Biochemist: The starting design is an 82-residue minibinder against nitrogenase molybdenum-iron protein subunit beta from Enterocloster.

The target sequence is: MNKRLKRKAEKRRRQQICEALDLCLQINGLQESKRELTGDHPTAFLNFWGHSGTVDANIYASGWSREAIATRHFKECLDRPRKMGQILCELRQLKKDLHSGNCGRSRN

The binder starts as: MEVEIDEGDVEISEGEREQARQVIERLYETFAAPNGYSADDFVYDPEDGSVVFLSYDEEPPVRDENEPPEVIAERFIAILEQ

Here is the predicted structure of the unmutated complex.
Amino acid sequence: MNKRLKRKAEKRRRQQICEALDLCLQINGLQESKRELTGDHPTAFLNFWGHSGTVDANIYASGWSREAIATRHFKECLDRPRKMGQILCELRQLKKDLHSGNCGRSRN
Amino acid sequence: MEVEIDEGDVEISEGEREQARQVIERLYETFAAPNGYSADDFVYDPEDGSVVFLSYDEEPPVRDENEPPEVIAERFIAILEQ
Repeated sequence: MNKRLKRKAEKRRRQQICEALDLCLQINGLQESKRELTGDHPTAFLNFWGHSGTVDANIYASGWSREAIATRHFKECLDRPRKMGQILCELRQLKKDLHSGNCGRSRN
Repeated sequence: MEVEIDEGDVEISEGEREQARQVIERLYETFAAPNGYSADDFVYDPEDGSVVFLSYDEEPPVRDENEPPEVIAERFIAILEQ
């Protein structure tokens, strides 16, 4: 890959990571109560590990607690971000479900 | 659909630009959209007539002019499943 293409690839990766972060913010919300357990409100985590150049996403579709297990977990190296599209798909779908009133698909 | 072309110092014809757009549009429909990517993840390289998938750091697949977009899409899907 030539230098122009490598720069375009880096720009595209930045755009994808920024979109993922924005989706997480939209899903989690910005309410003051974020310091509390979220109940059954969908919750998403996005982590960037600077020392290894990796990104991971943890999605808790039925809410987060200390004992919760992520519904979906993705970890990807930024130089080979083969799953970034899948991360974006999952976050876009979760946001869509939340805004259409389909969040918490179970009333358990 | 607007397509990204890696022109560098190369000027390309409208016919070549239209051909690149058709290839990338097909890849978008068959591969990119179902997998959460966009047309912006592909770049046409006029030096060799190939299409580059920017989300993969390995040497981009060289496209033969006769290679159909469906074959190219299968190659990208195989890369994603590694």

How does it sit on the target?

Structural biologist: All structures and binding effects here are model predictions, so experiments might tell a different story. The binder meets a strongly basic surface, mostly through loops. Its E4 and D6 form salt bridges with target K8, and D6 also pairs with R4. Binder V43 rests against target L5, and binder L54 against K8 and A9. Target R12 is held by the binder's S38 and D41. Further along, binder Y37 lies on target G85, the binder's G36 backbone hydrogen-bonds to target R92, and binder Y56 leans on target R80 and R82.

Biochemist: Each round mutates the best binder so far, the incumbent. What does D57A in strand 3 do?

Structural biologist: The modelled interface improves, and D57A is carried forward. The aspartate grazes target D79, whereas the alanine just brushes target M1. Removing a negative charge near another may explain the gain, which comes even though binder D6 stops packing against target R4.

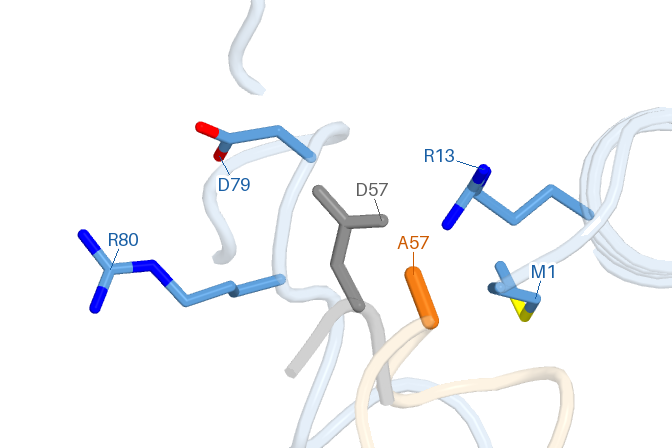
D57A is shown with the old side chain in gray, the new one in orange, and target M1, R13, D79 and R80 in blue. Dashes in these pictures mark polar contacts in a single prediction; the discussion ignores those that don't recur across predictions.

Biochemist: What about the loop mutations Y37T and D41Y together?

Structural biologist: That variant ranks far lower and cannot be placed reliably on the target. In the incumbent, Y37 hydrogen-bonds to the target backbone at R82 and G85, while D41 pairs with target R12 and hydrogen-bonds to Q16. Losing either the ring or the charge could matter, and this round cannot separate them.

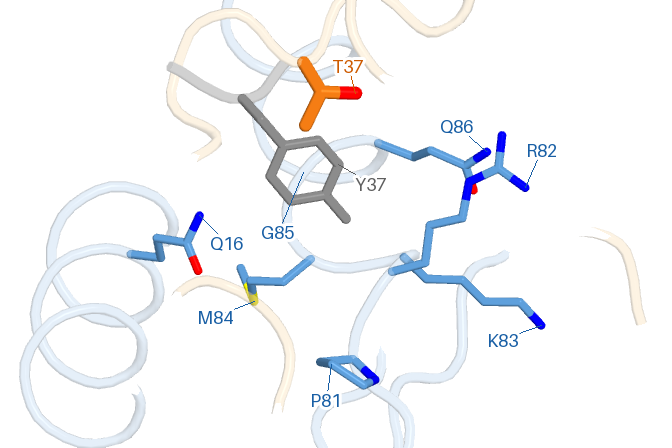
Y37T is shown with target Q16 and the stretch from P81 to Q86.

Biochemist: And D41L by itself?

Structural biologist: Predicted affinity is much lower, with no dependable binding mode. Leucine is close to aspartate in size but can make neither the salt bridge to target R12 nor the hydrogen bond to Q16. That suggests filling the space is not enough here.

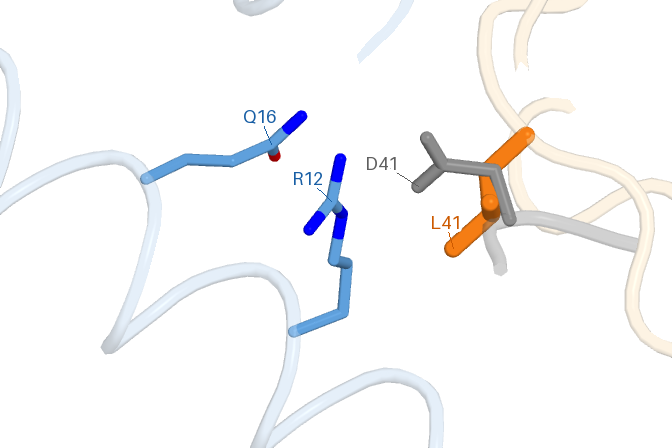
D41L appears beside target R12 and Q16.

Biochemist: How do G8S, in a loop, and Q19L, in helix 1, fare?

Structural biologist: The pair is expected to help, and both join the incumbent. The glycine only skims target R4, and neither new side chain keeps a steady hold on the target. Elsewhere, the backbone of binder E7 gains a hydrogen bond to target R4, binder Y56 gains one to the backbone of target R82, and binder E58 pairs with that arginine. A backbone hydrogen bond between binder N35 and target Q86 is lost. The benefit looks indirect and cannot be assigned to either mutation.

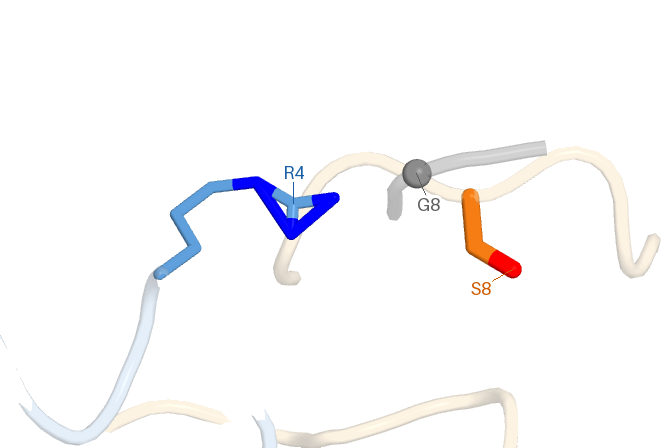
G8S is drawn with target R4.

Biochemist: What happens when D41L is combined with E59K in strand 3?

Structural biologist: The design ranks far lower, and its position on the target becomes uncertain. The incumbent's E59 lies against target M1 and hydrogen-bonds to its backbone, while D41 pairs with target R12. Lysine may be unwelcome on so basic a surface, but D41L alone is already very damaging.

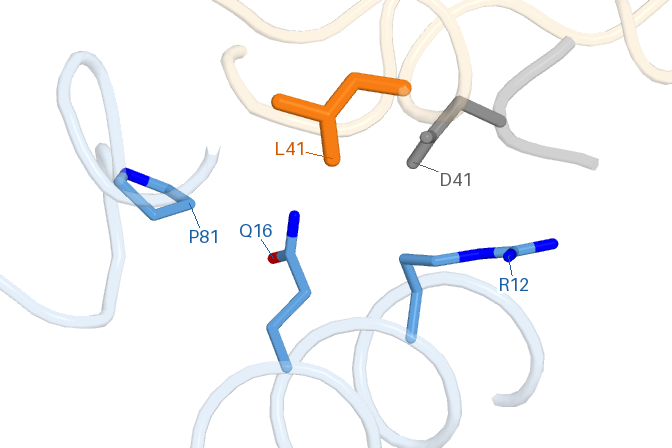
D41L is shown with target R12, Q16 and P81.

Biochemist: What does the loop mutation I12V do?

Structural biologist: The modelled interface deteriorates. Neither residue makes lasting contact with the target, yet binder Y56 loses its hydrogen bond to the backbone of target R82, and binder E59 its packing against target M1. The smaller side chain may alter how the binder settles, though no direct contact explains the result.

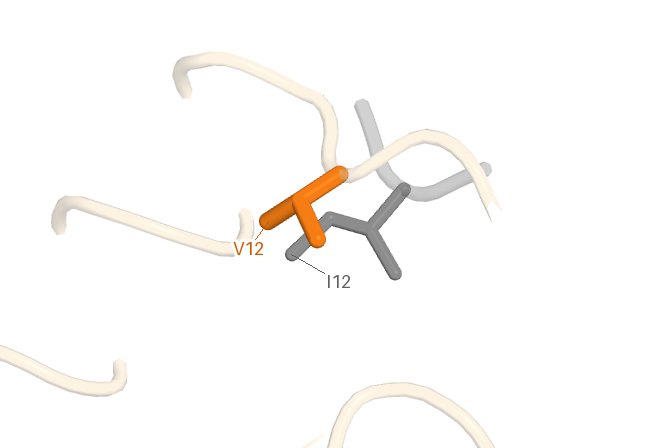
I12V is shown with no target residue close enough to draw.

Biochemist: And D6L with N35D, both in loops?

Structural biologist: They are expected to hurt badly, and no trustworthy pose emerges. In the incumbent, D6 hydrogen-bonds to target N2, pairs with R4 and nestles against R4 and L5. Binder N35 only brushes target G85, Q86 and C89. Losing the acid at position 6 is a plausible cause, but N35D may contribute.

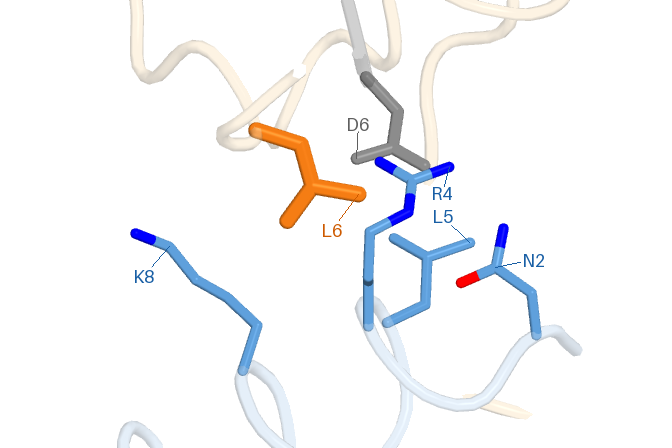
D6L appears among target N2, R4, L5 and K8.

Biochemist: How about Y56R in the loop, with A57F next door?

Structural biologist: Predicted affinity is lower. The tyrosine packs and hydrogen-bonds with target R82, whereas the arginine brings a like charge close to it, and binder E58 loses its salt bridge there. The phenylalanine does reach target R13 and P81, making more contact than alanine. Repulsion may outweigh that packing, although the two effects are not isolated.

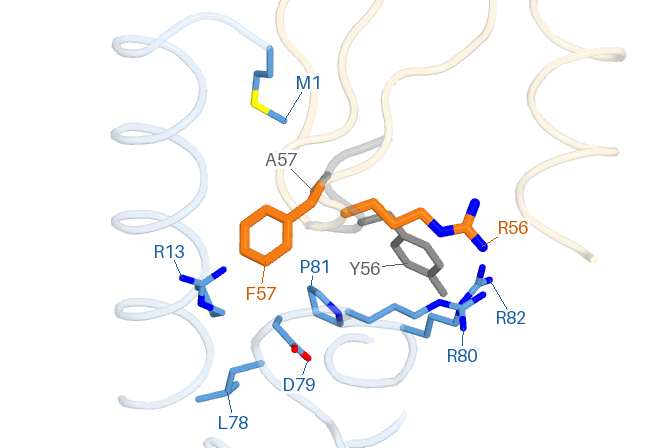
Y56R and A57F are shown with target M1, R13 and L78 through R82.

Biochemist: What comes of P34M, in a loop?

Structural biologist: The modelled interface deteriorates sharply. Proline has only a glancing contact with target C89, and methionine has no steady partner. Binder N35 and Y37 gain contacts, but Y56 and E58 lose interactions with target R82. Proline's rigidity may help set the loop's shape and, through it, the wider fit.

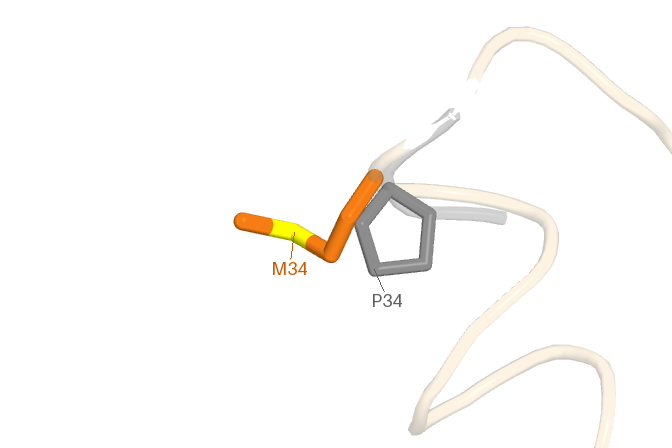
P34M is shown with no target residue near enough to include.

Biochemist: And D41L together with Y56L?

Structural biologist: This pair ranks far below the incumbent, with no reliable placement. It removes both the acid that pairs with target R12 and the aromatic ring that lies against target R82. Given the effect of D41L alone, it says little about leucine at position 56.

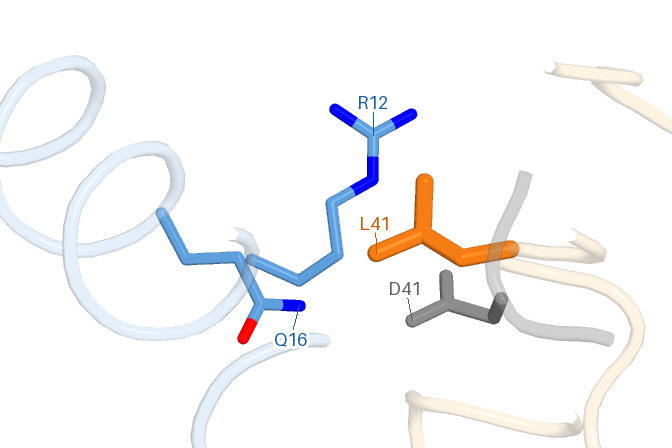
D41L is drawn alongside target R12 and Q16.

Biochemist: What does P60L in strand 3 do?

Structural biologist: Predicted affinity is higher, and this variant becomes the incumbent. Neither residue steadily contacts the target. However, binder L54 now reaches target R12, and binder Y56 reaches target P81. Binder E7 trades its backbone hydrogen bond to target R4 for a salt bridge, while binder D6 loses its hydrogen bond to target N2. Perhaps removing proline lets the strand relax and its neighbours fit more closely.

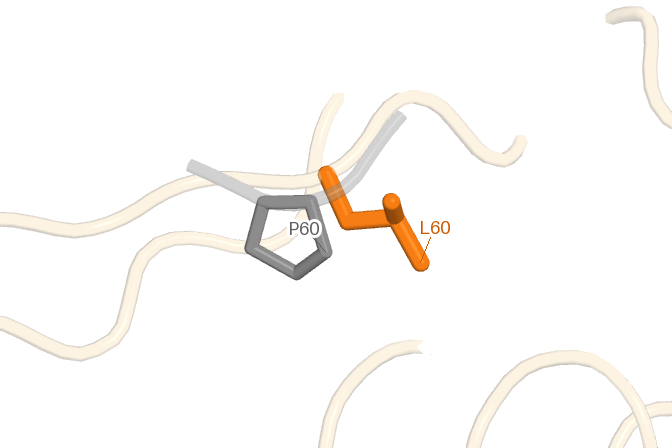
P60L is shown with no target residue within drawing range.

Biochemist: How does V43F in strand 1 compare?

Structural biologist: It ranks much lower. Phenylalanine keeps valine's contact with target L5 and adds K8, but binder E4 loses its salt bridge to that lysine, and binder D6 and E7 lose packing against target L5 and R4. Despite a new salt bridge from binder D45 to target R4, the larger ring seems to crowd the acidic loop.

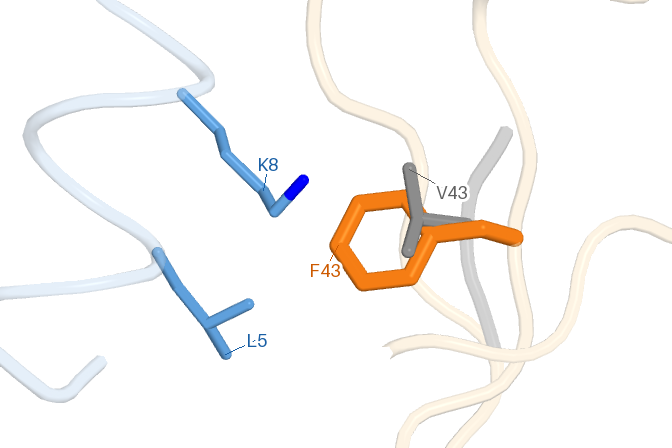
V43F appears with target L5 and K8.

Biochemist: What about Y37T on its own?

Structural biologist: It is expected to hurt greatly. Tyrosine lies against target G85 and hydrogen-bonds to its backbone, while threonine only skims G85 and Q16. Glycine leaves the target's backbone exposed, which probably suits a long, flat side chain. Further away, binder D6 and E7 lose salt bridges to target K8 and R4.

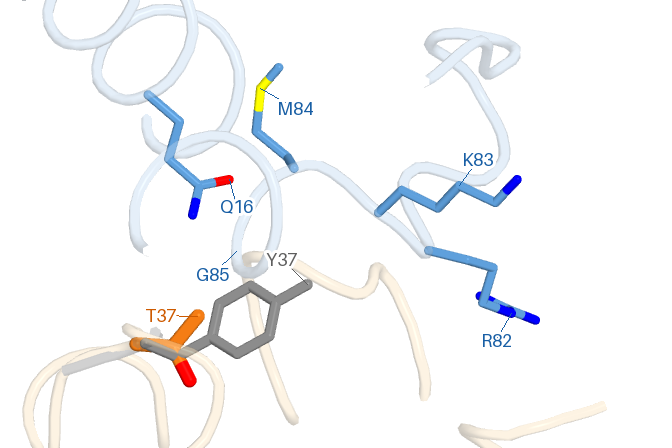
Y37T is drawn with target Q16 and R82 through G85.

Biochemist: And E58Q in strand 3?

Structural biologist: Predicted affinity is essentially unchanged, so the incumbent stays. The salt bridge to target R82 gives way to a faint contact, and the backbone of binder Y56 loses its hydrogen bond to that arginine. This charge pair apparently contributes little overall.

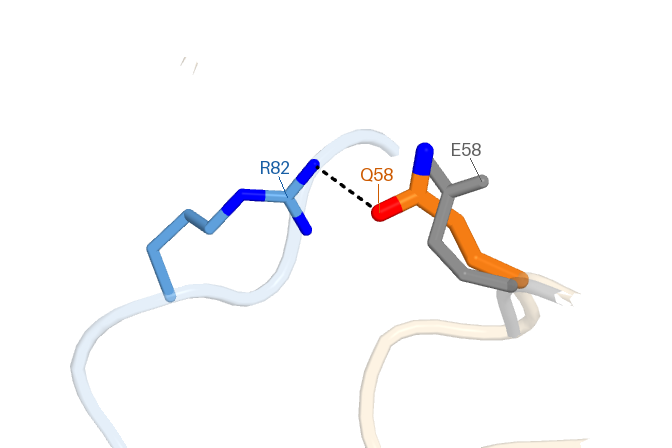
E58Q is shown beside target R82.

Biochemist: What happens with S55P, in a loop?

Structural biologist: It ranks about level and is not kept. Serine's hydrogen bond to target Q16 is replaced by light contact with Q16 and P81. Binder E7 also lets go of target R4, while binder N35 regains its backbone hydrogen bond to target Q86. The serine hydroxyl seems dispensable, at least with proline in its place.

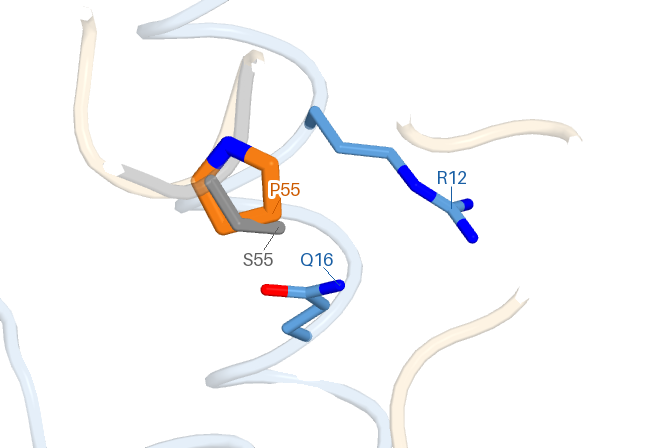
S55P appears with target R12 and Q16.

Biochemist: And L54R in the same loop?

Structural biologist: The modelled interface deteriorates severely. Leucine rests against target K8, A9 and R12. Arginine loses the A9 contact and puts a positive charge beside R12. The binder shifts, and its E4, D6 and E7 all lose contacts. Repulsion is a likely cause, at a site that seems to suit nonpolar packing against the stems of basic side chains.

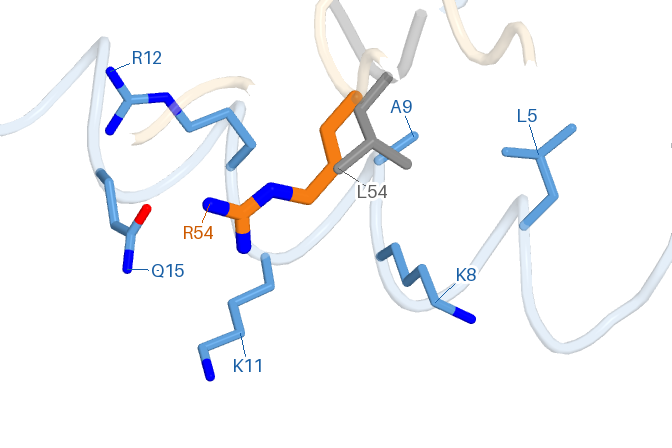
L54R is shown among target L5, K8, A9, K11, R12 and Q15.

Biochemist: How does D41Q fare?

Structural biologist: Predicted affinity is far lower, and the binder finds no convincing position. Glutamine can hydrogen-bond, as the aspartate does with target Q16, but cannot form a salt bridge with R12. Taken with D41L, this points to a need for the negative charge, possibly also for aspartate's short reach.

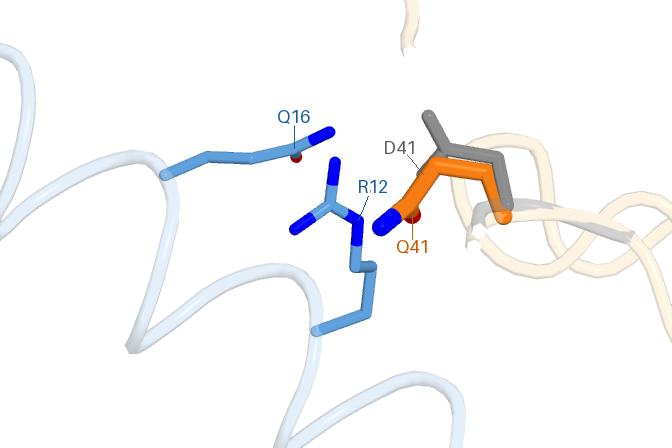
D41Q is shown with target R12 and Q16, with the variant laid onto the earlier design's pose.

Biochemist: What about the loop mutation G36D?

Structural biologist: It ranks far lower. Glycine hydrogen-bonds through its backbone to target R92, whereas aspartate leans on R92 and forms a salt bridge with K96. Meanwhile, binder S38 loses its hydrogen bond to target R12, binder D41 its packing there, and binder D6 its salt bridge to target K8. Adding a side chain may distort the loop at a cost the new charge pair cannot repay.

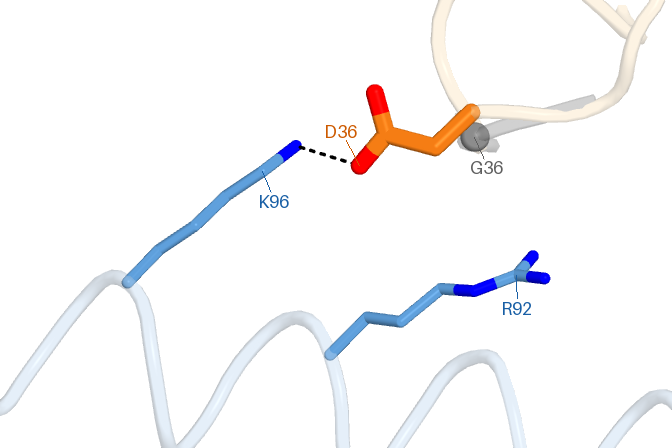
G36D is shown with target R92 and K96, with the old binder laid onto the new pose.

Biochemist: And L54F with S55T?

Structural biologist: Together they are expected to hurt substantially. Phenylalanine meets target K8, A9 and R12, as leucine does. Threonine lacks serine's hydrogen bond to target Q16 and makes only glancing contacts, and binder Q82 loses its backbone hydrogen bond to target R80. Since S55P also gives up the Q16 bond without penalty, added bulk is a likelier explanation, though neither mutation can be singled out.

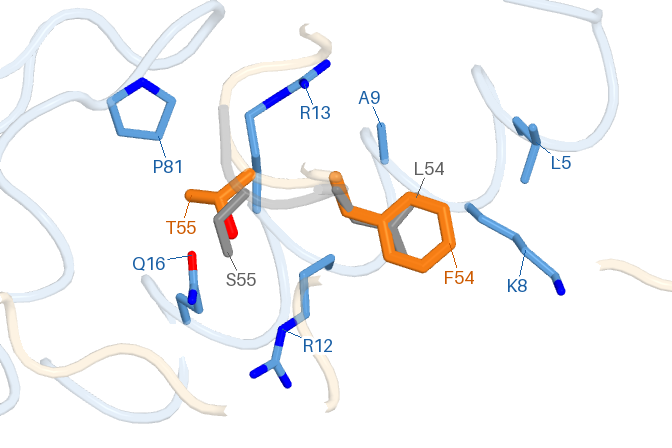
L54F and S55T appear with target K8, A9, R12, R13, Q16 and P81.

Biochemist: Which design is best overall?

Structural biologist: The one carrying G8S, Q19L, D57A and P60L, which ranks far higher than the start and has a confidently predicted interface.

Its sequence is: MEVEIDESDVEISEGERELARQVIERLYETFAAPNGYSADDFVYDPEDGSVVFLSYAEELPVRDENEPPEVIAERFIAILEQ

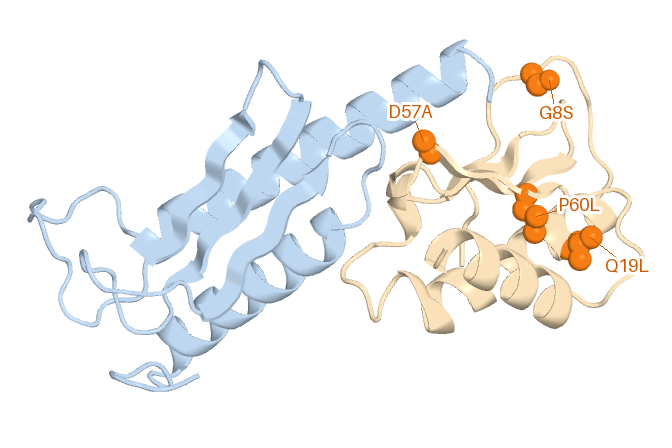
The final complex shows the target in pale blue and the binder in pale orange, with side chains that differ from the start as orange spheres.

Biochemist: So what does this target want from a binder?

Structural biologist: The predictions favor well-placed acids around snug nonpolar contacts. The clearest requirement is binder D41, facing target R12 and Q16. Binder E4, D6 and E7 complement target R4 and K8, though their separate contributions are untested, while the charge on binder E58 appears optional. For packing, the predictions favor tyrosine at 37 against target G85, a compact valine at 43 against target L5, leucine at 54 against target K8, A9 and R12, and probably tyrosine at 56 against target P81 and R82.

They also favor keeping the binder's P34 and G36, presumably for loop shape, and avoiding positive charges beside the target's arginines or extra bulk at close-fitting sites. The predicted gains come from positions with little or no target contact, so the most promising changes leave the main contact residues in place and adjust the scaffold around them.